# Substitutions in a minibinder against an Alteromonas carrier domain-containing protein

The target was a carrier domain-containing protein from Alteromonas, possibly a single domain of it.

Target sequence: MSLSHITQFIVEYIEENTSEAAPSIDATTEFATSGILDSFAILNLIITLESEFEIKFSIDELSDESIRTVGPLAKLVHAKRGDS

Starting binder sequence: HLSPEERRQAKIRHNQYVVERLGEWRDEAVEKLKKDPAASPEIIRGVREGFNDLIAAVKRMIERLRAQ

Every structure and outcome described here was computed, and none was confirmed by experiment.

1. Trp25 to Arg with Met61 to Glu: by prediction, a far worse binder than the starting design. Trp25, on the binder's first helix, had rested against target Ile46, Ile47, Ile59 and Leu62 and hydrogen bonded to the backbone of target Phe57. Met61, on its second helix, had touched target Phe40. The variant could not be placed reliably. Putting charges against these nonpolar surfaces was probably costly, though the two effects could not be separated.

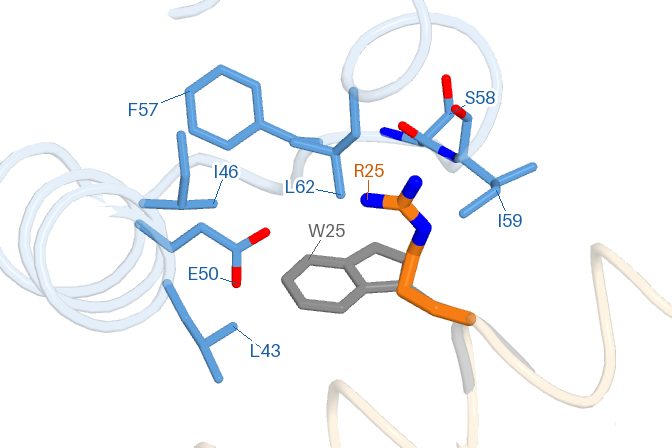
Binder Trp25 to Arg, overlaid on the earlier pose near target Ile46, Phe57, Ile59 and Leu62, with the old side chain gray, the new one orange and target residues blue. These views use one predicted model apiece and draw its polar contacts as dashes; the text goes by what most predictions agree on, which may be fewer bonds.

2. The Trp25 to Phe variant's predicted affinity rose above that of the starting design. Phenylalanine gave up the backbone hydrogen bond but kept the contacts with target Ile46, Ile47, Ile59 and Leu62. Binder Leu22 reached target Ile47, binder Ala29 reached target Ile59, and binder His14 shifted from target Ile47 to Thr48. The smaller ring may have let the helix settle more snugly. This became the best design so far.

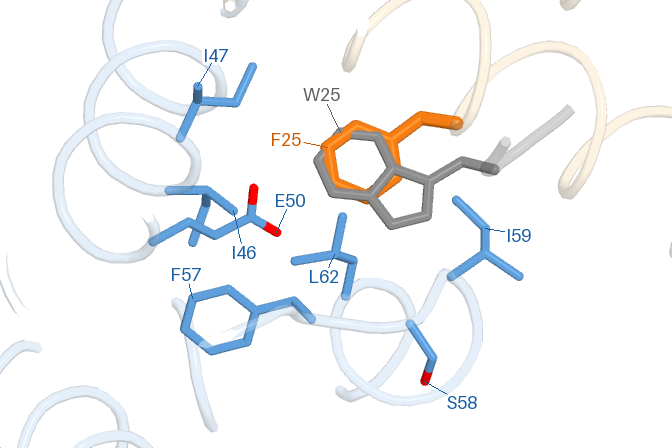
Binder Trp25 to Phe among target Ile46, Ile47, Ile59 and Leu62.

3. When Val18 to Ser and Leu54 to Gly were introduced into the best design so far, predicted binding was greatly weakened. Ser18 on the binder's first helix still met target Ile47, but Gly54 on the second lost leucine's contact with target Phe40. Both substitutions removed nonpolar surface, and glycine also tends to loosen helices, so either could have contributed.

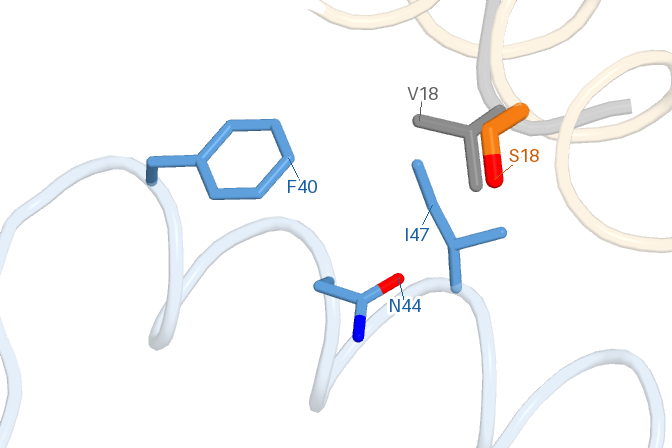
Binder Val18 to Ser near target Phe40, Asn44 and Ile47.

4. The short version for His14 to Asn: much worse predicted binding. Histidine, on the binder's first helix, had hydrogen bonded to target Asn44 and leaned on target Thr48. Asparagine did neither and only grazed target Ser51. Although it can form hydrogen bonds, it apparently lacked the reach or shape to replace the ring.

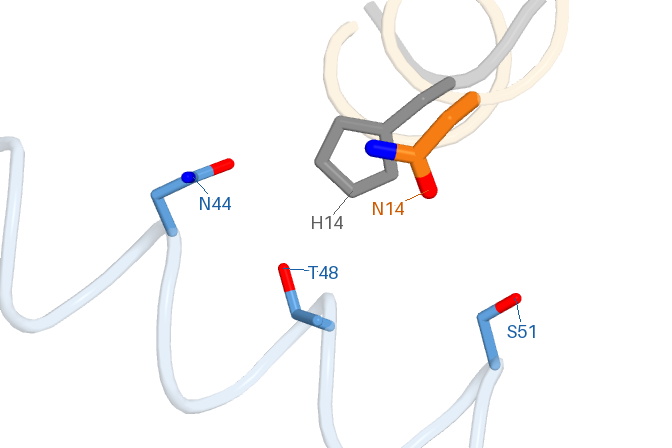
Binder His14 to Asn beside target Asn44, Thr48 and Ser51.

5. Phe25 to Leu with Leu54 to Ala: a worse binder, as modelled. Binder Leu25 held on to target Ile59 and Leu62 but lost Ile46 and Ile47, while binder Ala54 left target Phe40 and merely brushed Leu43. A new salt bridge between binder Glu24 and target Lys56 seemingly could not make up for thinner packing at both sites.

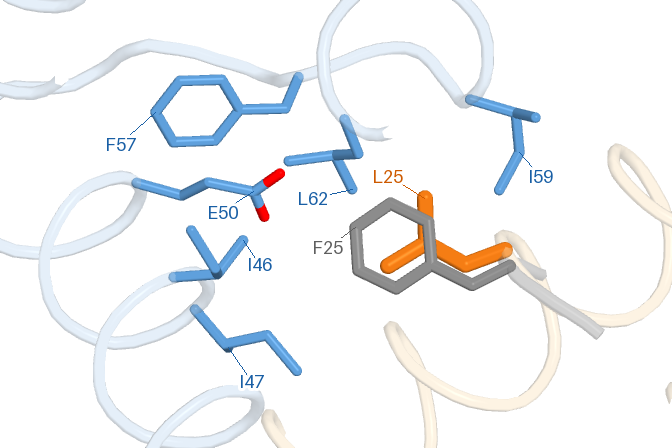
Binder Phe25 to Leu with target Ile46, Ile47, Ile59 and Leu62.

6. With Arg21 to Glu and Lys32 to Leu, both on the first helix, computed affinity sank far below that of the best design so far. Binder Arg21 had formed a salt bridge with target Glu50 and a hydrogen bond to the backbone of target Phe57. Glutamate lost both and put like charge beside Glu50, although it and binder Glu24 paired with target Lys56. Binder Leu32 traded a salt bridge with target Asp60 for contact with Ile59. The new charge pairs appeared to be poor replacements for the old.

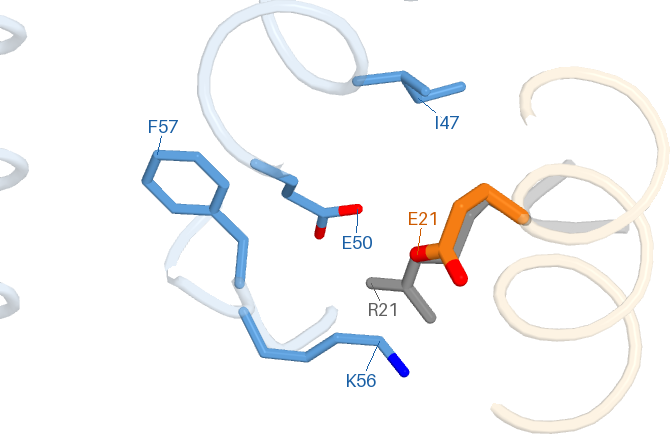
Binder Arg21 to Glu near target Glu50, Lys56 and Phe57.

7. When Arg21 to Gln and Lys32 to Tyr were introduced, modelled binding weakened sharply. No dependable pose emerged, so the new contacts were unknown. Neutral side chains cannot reproduce the salt bridges to target Glu50 and Asp60, which suggested that at least one of these basic binder residues mattered.

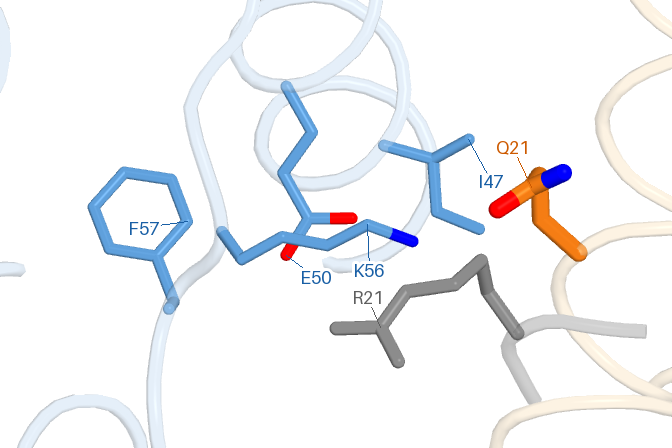
Binder Arg21 to Gln with target Ile47, Glu50, Lys56 and Phe57.

8. The short version for Glu28 to Gln with Phe51 to Leu: likely no change in predicted binding. Gln28 on the binder's first helix stayed against target Ile59 but lost the hydrogen bond to its backbone, and binder Phe25 also slipped off Ile59. On the second helix, Leu51 skimmed target Leu43, where phenylalanine had made no consistent contact. These shifts were either minor or offsetting, and neither substitution was kept.

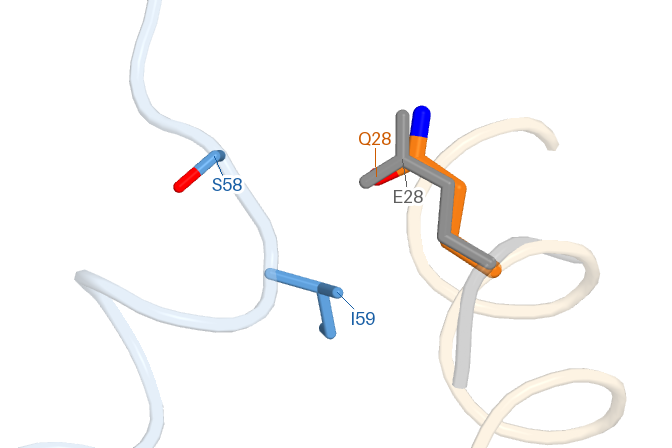
Binder Glu28 to Gln beside target Ser58 and Ile59.

9. His14 to Asn with Arg21 to Asn: expected to be a far worse binder. The variant's position on the target was uncertain. Binder Asn14 had already been damaging alone, and shortening binder Arg21 probably also removed its links to target Glu50 and Phe57, though that added cost could not be judged.

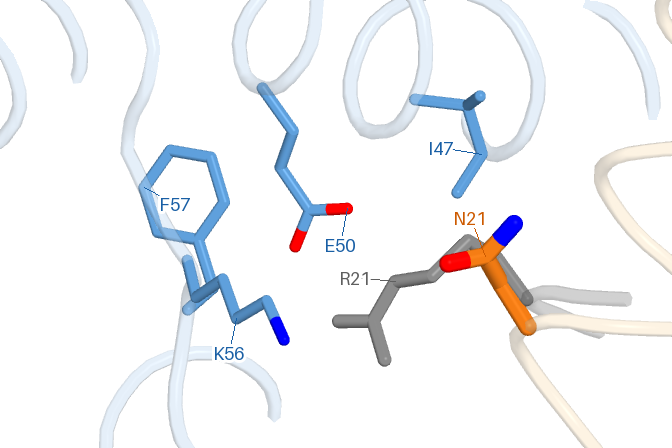
Binder Arg21 to Asn near target Glu50, Lys56 and Phe57.

10. The predicted affinity of the variant with Val18 to Leu and Phe25 to Ser fell far below that of the best design so far. It yielded no trustworthy pose. A small polar serine could hardly cover target Ile46, Ile47, Ile59 and Leu62 as phenylalanine had, making it a plausible cause, but binder Leu18 may have shared the blame.

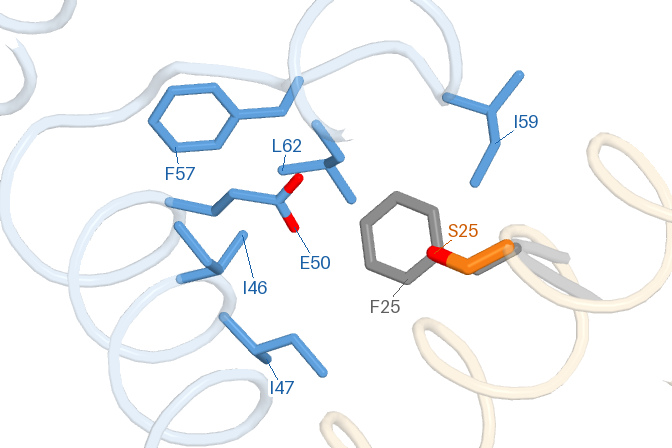
Binder Phe25 to Ser, overlaid on the earlier pose among target Ile46, Ile47, Ile59 and Leu62.

11. When Val18 to Leu and Lys32 to Arg were introduced, predicted binding was weakened. Binder Leu18 added target Phe40 to valine's contact with Ile47, and binder Arg32 kept the salt bridge with target Asp60 while reaching Ile59. Elsewhere, however, binder Leu22, Phe25 and Val58 lost touch with target Ile47, Ile59 and Phe40, respectively. The local gains may have come at the expense of the overall fit.

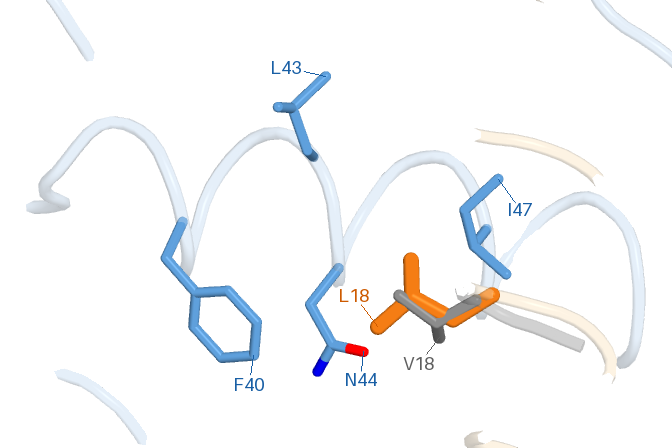
Binder Val18 to Leu with target Phe40, Leu43, Asn44 and Ile47.

12. In short, Leu22 to Tyr gave much worse computed binding. Leucine, on the binder's first helix, had nestled against target Leu43 and Ile47. The tyrosine variant could not be positioned with confidence, perhaps because its long, polar-tipped ring did not fit between the two proteins.

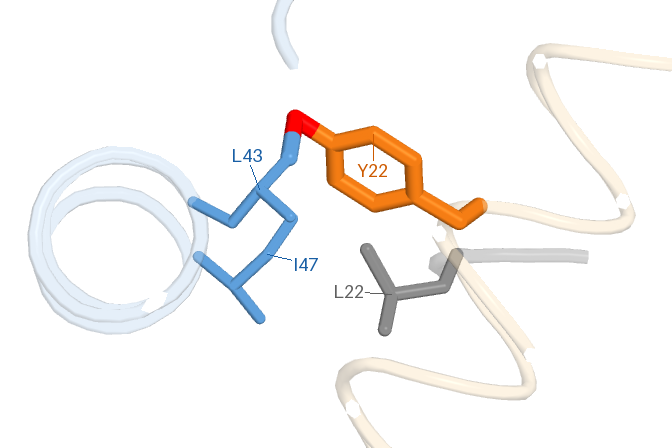
Binder Leu22 to Tyr beside target Leu43 and Ile47.

13. Ser3 to Thr with Val18 to Phe: by prediction, a better binder. Binder position 3, in a loop, had no lasting target contact before or after. Binder Val18 had reached only target Ile47, whereas phenylalanine spread across Phe40, Leu43, Asn44 and Ile47. Binder Tyr17 gained packing against target Glu50, while binder Leu22 lost target Ile47. The ring's broad coverage offered a plausible explanation, although neither substitution was tested alone. Both were carried forward in the new best design so far.

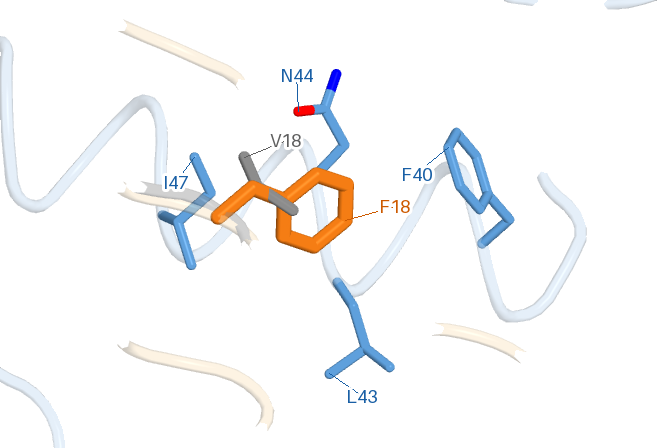
Binder Val18 to Phe with target Phe40, Leu43, Asn44 and Ile47.

14. With Arg21 to Val and Val58 to Tyr, modelled affinity dropped far below that of the best design so far. No reliable complex was obtained. Valine could not supply arginine's polar links to target Glu50 and Phe57, and tyrosine may have crowded the spot where Val58, on the binder's second helix, had met target Phe40.

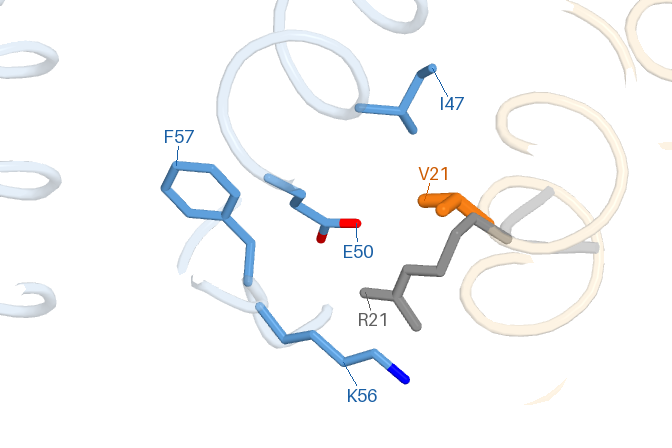
Binder Arg21 to Val, overlaid on the earlier pose near target Glu50, Lys56 and Phe57.

15. When Glu28 to Gln was introduced alone, predicted binding was left essentially unchanged. This time glutamine preserved both the packing against target Ile59 and the hydrogen bond to its backbone. The negative charge therefore seemed dispensable, but the best design so far retained Glu28.

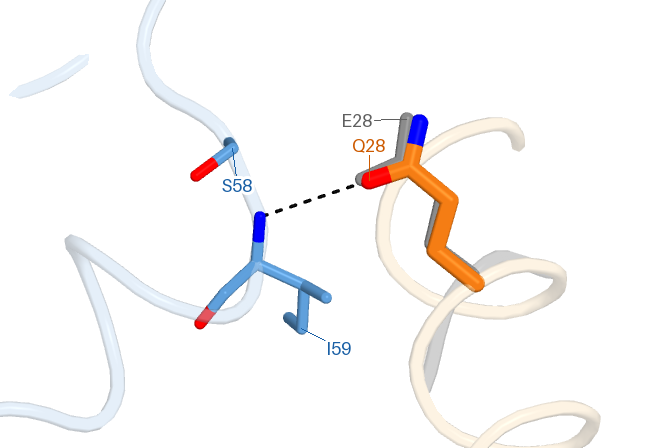
Binder Glu28 to Gln next to target Ser58 and Ile59.

16. The short version for Leu54 to Phe with Ala57 to Arg: better predicted binding. On the binder's second helix, Leu54 had touched only target Phe40, while phenylalanine covered Ser39, Phe40 and Leu43. Binder Arg57 also lay against target Phe40, where alanine had offered no stable contact. Arginine's long chain and flat charged end both suit aromatic neighbors, so the pair may have enclosed Phe40 more fully. This variant became the best design so far.

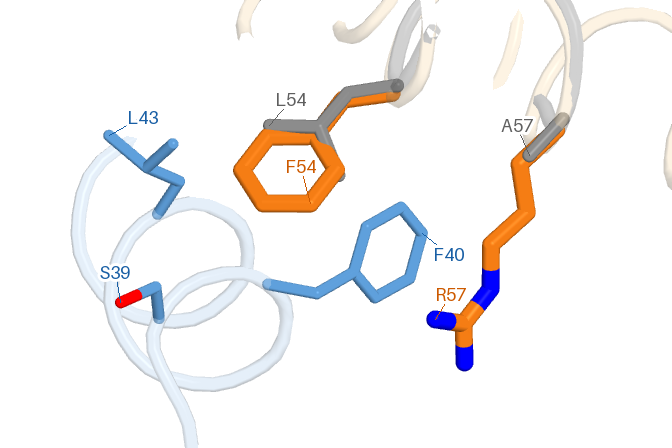
Binder Leu54 to Phe and Ala57 to Arg near target Ser39, Phe40 and Leu43.

17. His14 to Thr with Arg57 to Lys: a far worse binder, as computed. Threonine lost histidine's hydrogen bond to target Asn44 and its packing against Ile47 and Thr48. Binder Lys57 still met target Phe40, though binder Met61 no longer did, and extra contacts from binder Leu22 and Phe25 did not compensate. The result echoed the earlier losses of His14, but a contribution from lysine remained possible.

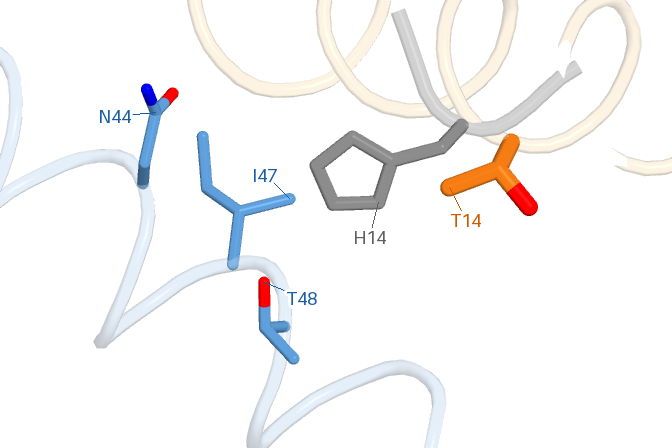
Binder His14 to Thr beside target Asn44, Ile47 and Thr48.

18. The expected affinity of the variant with Leu22 to Val and Glu28 to Arg stayed about level with the best design so far. Binder Val22 kept target Leu43 and added Ile47, while binder Arg28 stayed against target Ile59 without the backbone hydrogen bond. Binder Phe25 exchanged target Ile59 for Leu43, binder Met61 left target Phe40, and binder Arg21 no longer sat close to the like charge of target Lys56. Gains and losses may have balanced, and the variant was not kept.

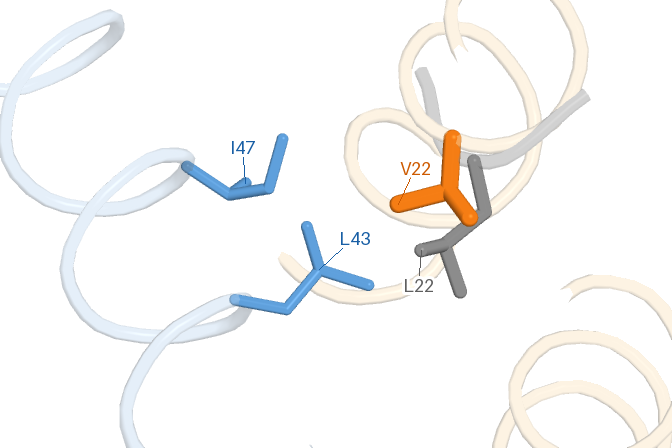
Binder Leu22 to Val beside target Leu43 and Ile47.

19. When Phe18 to Val and Arg57 to Ala restored two starting residues, predicted binding was greatly weakened. Binder Val18 retained only target Ile47, and binder Ala57 lost target Phe40. Binder His14, though unchanged, lost its hold on target Asn44 and Ile47. New contacts from binder Tyr17, Leu22 and Phe25 did not offset this, suggesting that one or both large side chains also helped to seat the binder.

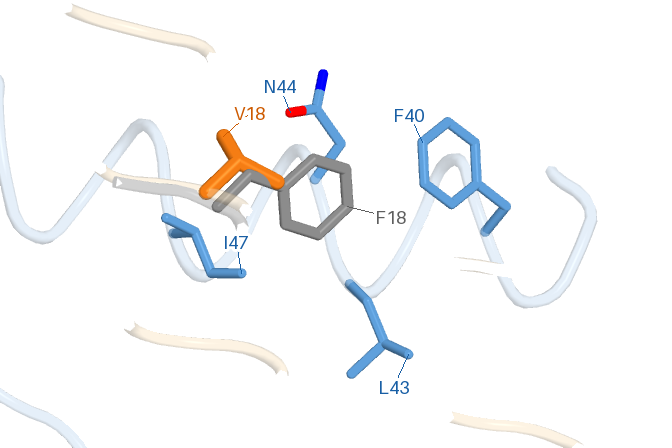
Binder Phe18 to Val with target Phe40, Leu43, Asn44 and Ile47.

The best design overall was variant 16, carrying Ser3 to Thr, Val18 to Phe, Trp25 to Phe, Leu54 to Phe and Ala57 to Arg. Its interface was modelled with confidence, and it was predicted to bind far better than the starting design.

Final binder sequence: HLTPEERRQAKIRHNQYFVERLGEFRDEAVEKLKKDPAASPEIIRGVREGFNDFIARVKRMIERLRAQ

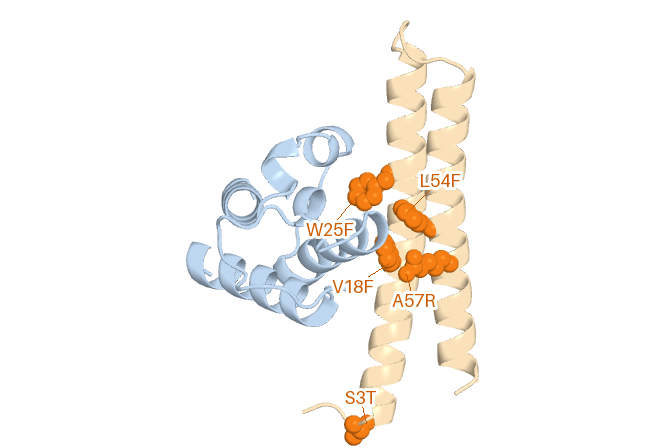
The whole final complex, with the target pale blue, the binder pale orange and the side chains that differ from the start as orange spheres.

Against this target, the predictions favored broad nonpolar coverage flanked by polar contacts. The preferred binder had Phe18 across target Phe40, Leu43, Asn44 and Ile47, and Phe25 against target Ile46, Ile59 and Leu62. Its second helix gathered Phe54, Arg57, Val58 and Met61 around target Phe40. Of the substitutions kept, only Trp25 to Phe was tested alone, and it showed that a larger ring was not always preferable. Binder position 22 likewise suited a modest aliphatic side chain, leucine or perhaps valine, against target Leu43.

Among the polar contacts, the clearest preference was for binder His14 facing target Asn44. The predictions also favored keeping binder Arg21 for target Glu50 and the Phe57 backbone, and binder Lys32 for target Asp60, although these were only changed in double substitutions. Binder position 28 was tolerant of charge changes. The predictions argued against replacing His14 with a shorter polar residue or putting tyrosine at binder position 22 and, on the evidence of paired changes, against removing the salt bridges, placing a nonaromatic residue at 25, or using small side chains at 18 and 54.